# A nanobody against a Terasakiella substrate-binding protein

A leucine on a target loop, surrounded by nanobody side chains, was the landmark of this site on a substrate-binding periplasmic protein from Terasakiella. All structures and binding effects described here were inferred by computation, not observed.

Target sequence: MKVLAYLFLFHCCFAFTESRATGLTFYTEHFPPYSYVENGSEELKGISVEIVNEILKRTKFSHSVRLLPWNRAYELTLTHKNACLFSTGRTADREPLFKWISPFTEVSMVLFSQKVNPIKINSLEELEHYRIGGYLGDAAANYLMDHNISIENVTNNFFNIKKLEKGRIDLWATGELAGLQIAQKAGYANLHKAYTLMTLPGGIACNRQTDDILIARMQDELKTLYDEGFIAQVYQRYMPELTIPSY

Starting nanobody: EVQLVESGGGVVQPGRSLRLSCAASGFTFSDYVMHWVRQAPGKGLEWIGNIHSEGGTNYNPSLKSLVTISRDDSTNTLYLQMNSLRAEDTAIYYCAKDKKPSAGLGGDYEMDYWGKGTLVTVSS

Co-folded model of the target and the binder:
Amino acid sequence: MKVLAYLFLFHCCFAFTESRATGLTFYTEHFPPYSYVENGSEELKGISVEIVNEILKRTKFSHSVRLLPWNRAYELTLTHKNACLFSTGRTADREPLFKWISPFTEVSMVLFSQKVNPIKINSLEELEHYRIGGYLGDAAANYLMDHNISIENVTNNFFNIKKLEKGRIDLWATGELAGLQIAQKAGYANLHKAYTLMTLPGGIACNRQTDDILIARMQDELKTLYDEGFIAQVYQRYMPELTIPSY
Amino acid sequence: EVQLVESGGGVVQPGRSLRLSCAASGFTFSDYVMHWVRQAPGKGLEWIGNIHSEGGTNYNPSLKSLVTISRDDSTNTLYLQMNSLRAEDTAIYYCAKDKKPSAGLGGDYEMDYWGKGTLVTVSS
């Protein structure tokens, strides 16, 4: 009798543990307009937050979502089964470290010209004939220098919009989001995207031990969200000028 | 109040190595991208590189083989290791804090606070 009671208790404990093991923990960082909280609020907002929440709603997975500093969120996702991190760029270095549900973000390095005098660029070789402004230490500026393209760097990227307006530079090398945010703050609507230097797709990065079935279910829901136009609608509400990633 | 204090500068002979330090306070150091920048006499600012909260580094392509950036989040200290120093490496070396915390989607950098710098003179 006592041995049978022990076996029964062990069986019930394993069943309960298996149910809880399918729960997912999602982390993200403060990076408007993708993921953030507003002052005085605990509510997560942003492009990535809306997309992830809709995926999770449709899958009906048990989950939690927390905003943390990047380095803590990153370490937790590397080391804990069923931890996932979103608003995460899918770089070559990160590719083997996680299982991915992507893309639903895209970060671009671009060249802007004035809208009233648009410049069309078809290749990097054409750039030698233009005065290009950049920002000290910026990824777009470094990309151009690595390709032996001359660039005029400033220490405050806001100065580049003034240089562009005055015709002191022909092209402004910057991250697309940073450039659009600076233009918005300056009240400057006269930007034309002349060329895209590089793009980085992103989305959700999950711990390597996350069950492939869960990953596949979330990826299928992401595809469905694209087919329904949900991704485009979210971007339109937050920042319509941003490049919307393609599935 | 954000403060950045560089140290470790001085006179060093060509071909030698030097490690600079930057003591940080007034912000959550471990959350932010940190940069090194230098200015040679009569020249403009030259970006050396940066380090992200997860330890990833990026370097100015012209300096990539000569420098190593590291951080110790337990002591809020940023480091610059420089090897095989040349006379042209004579400069004021600054550390700088990025305005934004590290971002998972890649870097739009913006340096908002700078140290006062430490002078390195490479002279025989």

Numbering runs sequentially along each chain, not by an antibody scheme. The target's leucine, Leu136, lay against binder framework residues Val37, Leu45, Trp47 and Trp114, and against Met111 of the third binding loop, CDR3. That loop also reached target Phe31 and its neighbors, while CDR1 and CDR2 met the target helix bearing Trp70, Asn71 and Tyr74. Each step modified the incumbent, the best design up to that point, and was compared with it.

## 1. Gly107Phe

Phenylalanine replaced the binder's Gly107, a CDR3 residue with no steady target contact. Computed binding went up, and the replacement was kept. The ring rested on target Leu200, probably adding nonpolar contact that glycine could not offer.

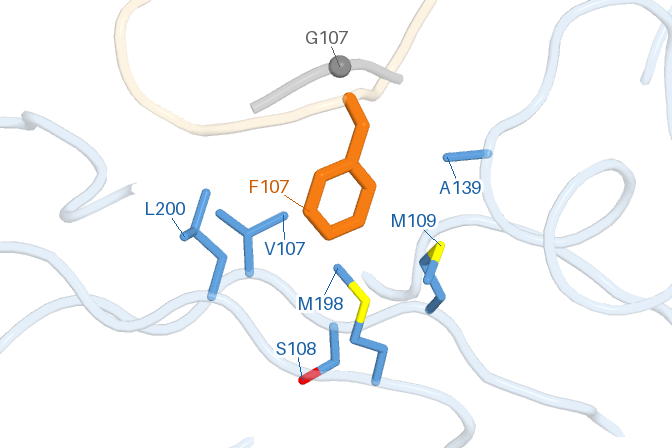
Gly107Phe, with the old residue in gray, the new in orange, and target residues including Met109 and Leu200 in blue. Only one of the repeated predictions is pictured each time, with dashes for its possible hydrogen bonds; the text goes by what most predictions agree on, which may be fewer bonds.

## 2. Gly104Tyr

Gly104 in CDR3, here changed to tyrosine, had hydrogen-bonded through its backbone to target Glu29, Arg94 and the backbone of Gly89. The variant came out far behind in the prediction and was dropped. The tyrosine could not be placed reliably, so crowding is only a possible explanation.

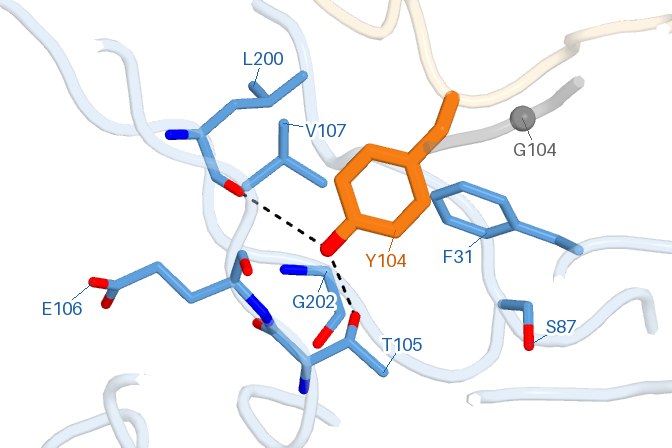
Gly104Tyr, shown with target Phe31, Ser87, Thr105 and Leu200.

## 3. Glu54Trp

In CDR2, Glu54 had formed a salt bridge with target Arg94, hydrogen-bonded to Trp70 and leaned on Tyr74. Its replacement by tryptophan was computed to be strongly unfavorable, so glutamate stayed.

The indole touched target Trp70 and Tyr74 but made neither polar interaction. Binder Ser30, Ala103 and Tyr109 also lost their respective contacts with target Asn71, Phe31 and Tyr135. Aromatic packing apparently could not substitute for a carboxylate beside the arginine.

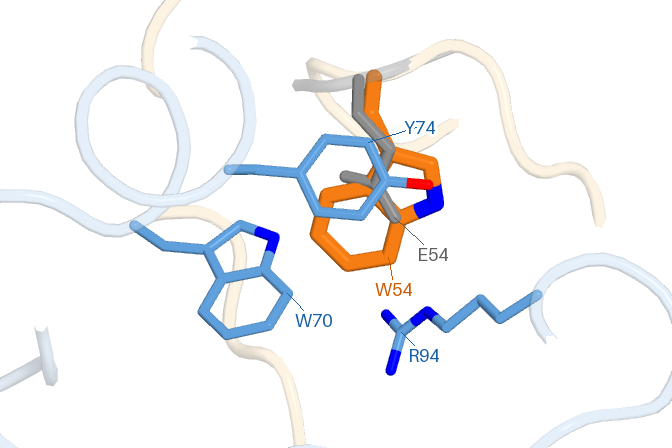
Glu54Trp beside target Trp70, Tyr74 and Arg94.

## 4. Ala103Ser

Ala103 of CDR3, which lay against target Phe31, became serine. The modelled interaction got stronger, giving a new incumbent.

Serine kept the same contact. Farther along the binder, Glu110 gained packing against target Tyr135, and Met111 took over from Tyr109 in making a backbone hydrogen bond to that residue. The loop may have settled differently, but the serine's own contacts did not explain the gain.

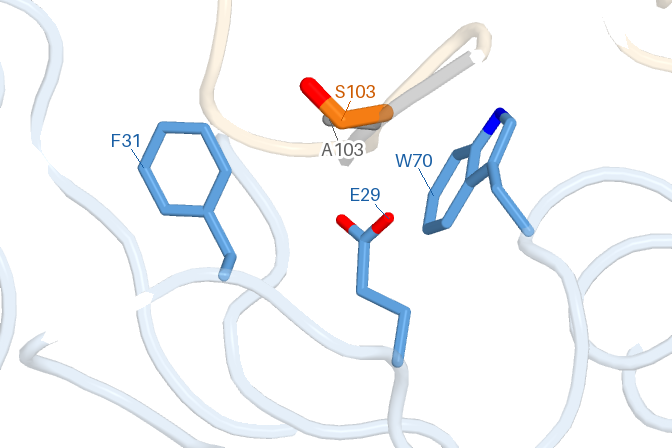
Ala103Ser with target Glu29, Phe31 and Trp70.

## 5. Leu105Val

Leu105 of CDR3 sat in a pocket formed by target Phe31, Tyr34, Ser87, Thr88, Thr105 and Val107. With valine in its place, computed binding went down sharply, and leucine was retained.

Valine reached only Phe31, Thr88 and Val107 of that pocket, and binder Ser103 traded its contact with target Phe31 for a hydrogen bond to Glu29. The shorter side chain probably left the pocket underfilled.

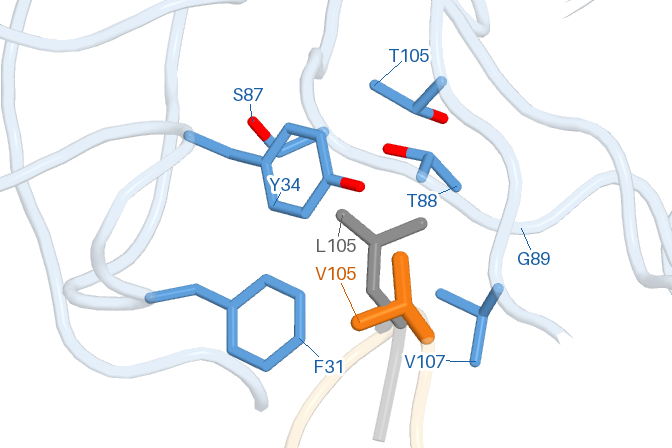
Leu105Val among target Phe31, Tyr34, Thr88 and Val107.

## 6. Leu105His

The same pocket-filling leucine was next exchanged for histidine. This design came out behind in the prediction, leaving the incumbent in place.

Histidine touched target Phe31, Ser87 and Val107 and hydrogen-bonded to the Ser87 backbone. However, binder Ser103 parted from target Phe31, and binder Gly104 lost its bond to target Gly89. A flat, polar ring seemed to fit less well than leucine.

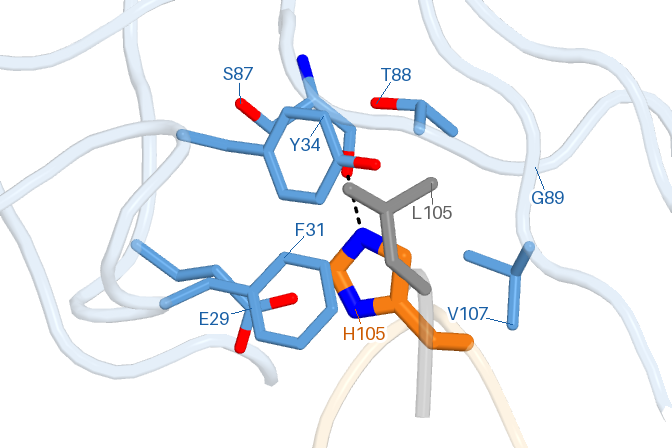
Leu105His with target Phe31, Ser87, Gly89 and Val107.

## 7. Gly56Ile

Isoleucine was placed at CDR2 position 56, where glycine had made no lasting contact with the target. The replacement was computed to be favorable and was carried forward. Ile56 packed against Asp93 on a target loop, plausibly extending the interface over unused surface.

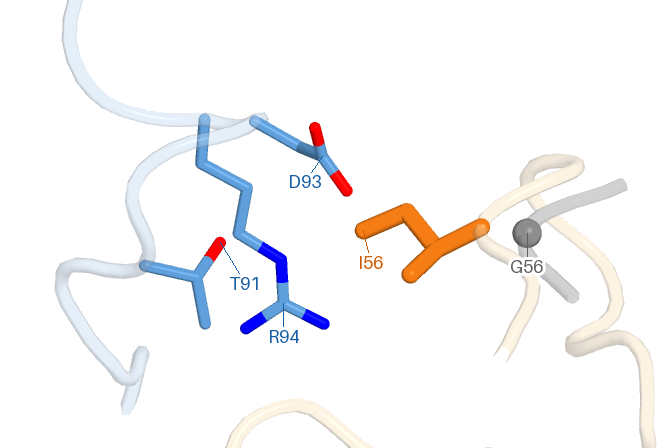
Gly56Ile near target Thr91, Asp93 and Arg94.

## 8. Ile56Trp/Gly104Met

Tryptophan replaced binder Ile56, which touched target Asp93, while methionine replaced binder Gly104, the backbone partner of target Glu29, Gly89 and Arg94. The modelled interaction got much weaker, and neither replacement was kept.

Trp56 found no steady partner. Met104 preserved the backbone bonds and met target Trp70, Leu85, Ser87 and Thr88, but binder Leu105 lost touch with target Thr88 and Thr105, as did binder Glu110 with target Tyr135. Lost packing at position 56, a disturbed CDR3, or both could have been responsible.

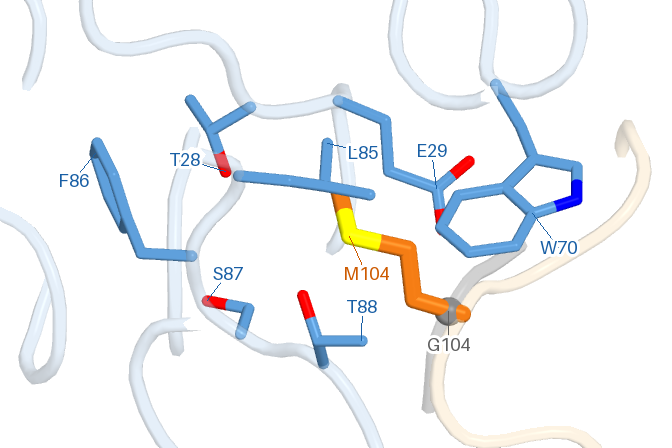
Gly104Met with target Trp70, Leu85, Ser87 and Thr88.

## 9. Gly104Asn/Tyr109Gln

This step put asparagine at the same CDR3 glycine and glutamine at binder Tyr109, whose backbone had hydrogen-bonded to target Asp138. Computed binding fell steeply, and the pair was discarded.

Asn104 kept the bonds to target Glu29 and Arg94, added bonds to Arg94 and the Ser87 backbone, and touched Trp70 and Thr88, but lost the Gly89 bond. Gln109 rested against target Asp138. Elsewhere, binder Asp31 lost its bond to target Asn71, and binder Glu54 left target Trp70 and lay near the like-charged Glu75. The disturbance appeared to spread across the loops, although the effects of the two replacements could not be separated.

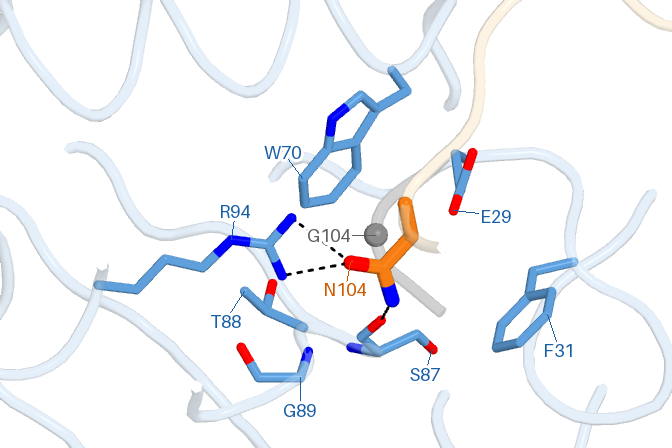
Gly104Asn with target Glu29, Trp70, Ser87 and Arg94.

## 10. Gly104Phe

Binder Gly104, still bonded to target Glu29, Gly89 and Arg94, was changed to phenylalanine on its own. The prediction put this variant far behind, so glycine remained.

Phe104 pressed against target Ser87, Thr88 and Gly89, and of its backbone bonds only that to Glu29 survived. Binder Leu105 lost contact with target Thr88, and binder Tyr109 lost its bond to target Asp138. Together with the other variants here, this suggested that a side chain could be accommodated only at the expense of surrounding contacts.

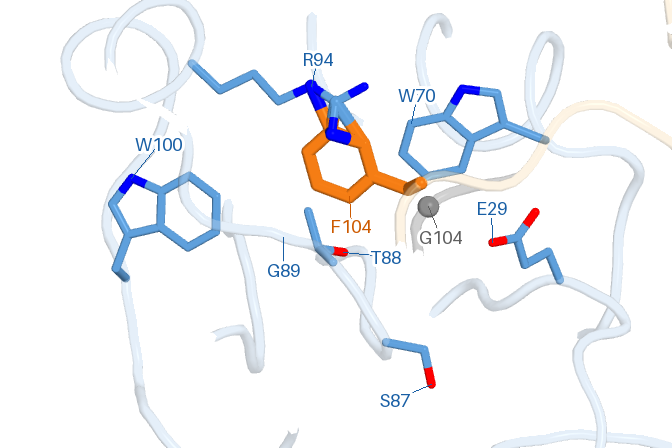
Gly104Phe among target Glu29, Ser87, Thr88 and Gly89.

## 11. Asp31Asn/Phe107Val

Asp31 of CDR1, hydrogen-bonded to target Asn71, became asparagine. Phe107 of CDR3, by then touching target Thr91 and Leu200, became valine. The pair came out ahead in the prediction, and both entered the incumbent.

Asn31 kept the hydrogen bond. The binder's Val107 packed against the target's Val107 and Ala139 and made a backbone-to-backbone bond with the latter. Binder Tyr109 gained packing against target Gly137 and Asp138, while binder Glu110 left target Tyr135. The smaller valine may have let CDR3 lie closer, but removing the charge at position 31 could also have mattered.

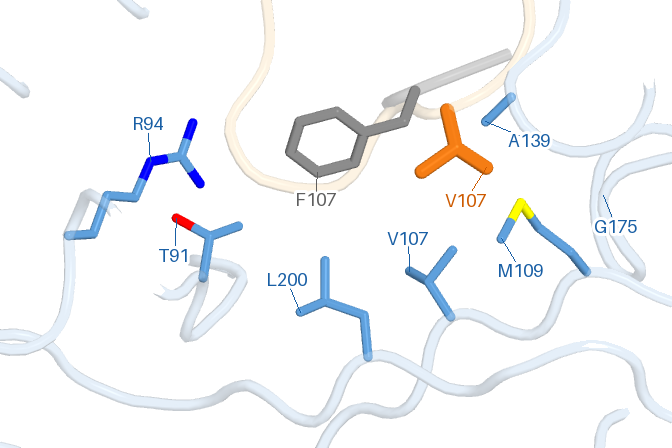
Phe107Val with the target's Thr91, Val107, Ala139 and Leu200.

## 12. Asp108Asn

Asp108 of CDR3 touched target Ala178 and hydrogen-bonded to the Gly175 backbone, close to the negative charge of target Asp138. Replacing it with asparagine left computed binding about the same, and the incumbent stood.

The amide kept the Gly175 and Ala178 contacts, packed against target Asp138, and hydrogen-bonded to both Asp138 and Thr174. The contacts did not explain why relieving an apparent repulsion brought no predicted gain.

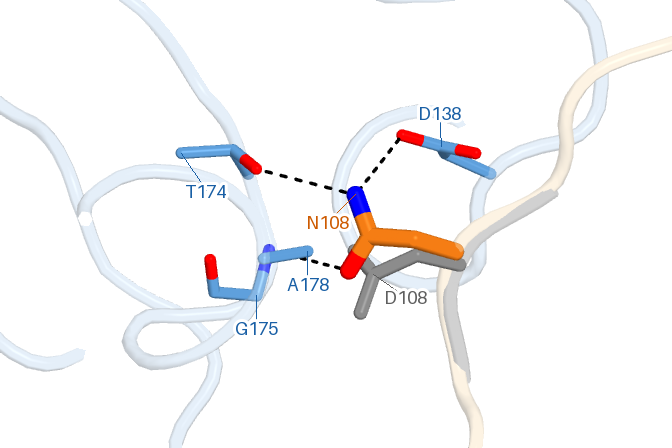
Asp108Asn beside target Asp138, Thr174, Gly175 and Ala178.

## 13. Leu105His

Histidine was tried again at binder Leu105, which held the same pocket around target Phe31 and Tyr34 in the updated incumbent. The replacement was computed to be strongly unfavorable and was not adopted.

His105 bonded to the target's Ser87 backbone and touched Phe31, Ser87, Thr88, Gly89 and Val107, but again missed Tyr34 and Thr105. Binder Ser103, Val107 and Tyr109 lost packing against target Phe31, Val107 and Asp138, respectively. That disruption along CDR3 might account for the larger penalty than in step 6.

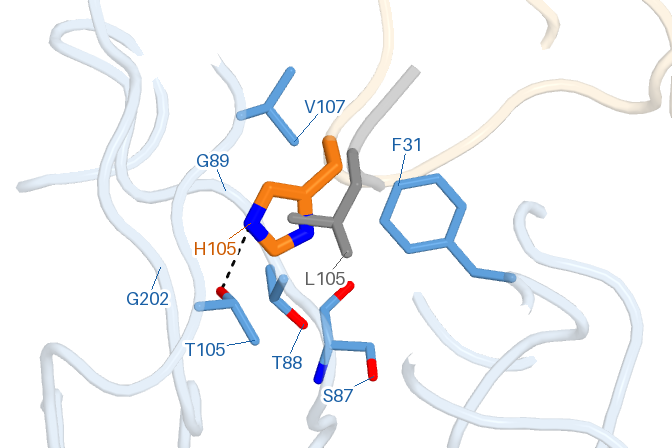
Leu105His with target Phe31, Ser87, Thr88 and Gly89.

## 14. Leu105Phe

Phenylalanine took the place of binder Leu105 in the pocket lined by target Phe31, Tyr34 and Thr105. The modelled interaction got weaker, and leucine stayed.

The ring kept most of leucine's partners and also reached target Gly89, Glu106, Leu200 and Gly202. It missed Tyr34, however, and binder Ser103 lost contact with target Phe31, as with every replacement at position 105. Shape seemed to matter more than the breadth of contact.

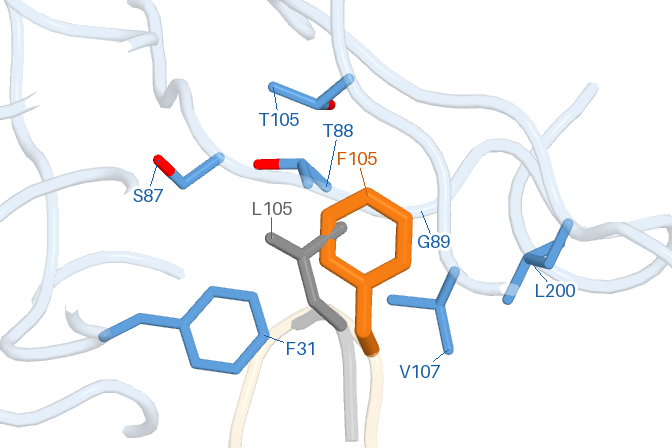
Leu105Phe among target Phe31, Thr105, Val107 and Leu200.

## What this target wants from a binder

The best design came from step 11. It differed from the start by Asp31Asn/Gly56Ile/Ala103Ser/Gly107Val and came out far ahead of it in the prediction, with a confidently modelled interface.

Final nanobody: EVQLVESGGGVVQPGRSLRLSCAASGFTFSNYVMHWVRQAPGKGLEWIGNIHSEGITNYNPSLKSLVTISRDDSTNTLYLQMNSLRAEDTAIYYCAKDKKPSSGLGVDYEMDYWGKGTLVTVSS

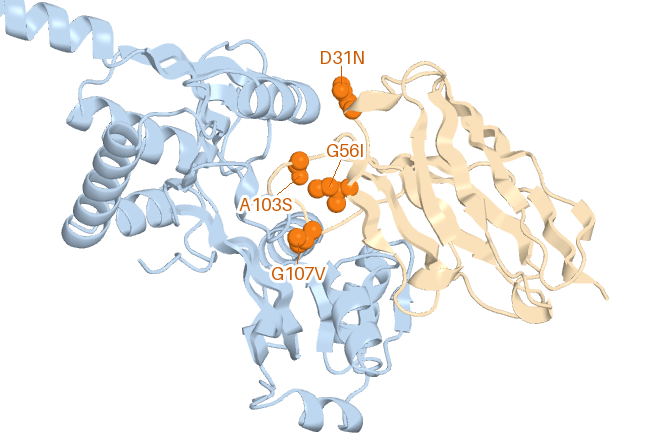
The final complex, with the target in pale blue, the binder in pale orange, and side chains that differ from the start as orange spheres.

The predictions favored an interface built on binder positions 104, 105 and 54: glycine to bring the backbone against target Glu29, Gly89 and Arg94, leucine to fit the pocket at Phe31 and Tyr34, and glutamate to pair with Arg94 and Trp70. Binder Val37, Leu45 and Trp47 covered target Leu136 in both the starting and final designs, but were never varied.

Around this core, the predictions preferred serine at binder position 103, isoleucine at 56, and valine at 107 together with asparagine at 31. Position 108 accepted aspartate or asparagine. They disfavored the larger residues tried at 104, a shorter or ring-bearing side chain at 105, and tryptophan at 54, even where these made new contacts of their own.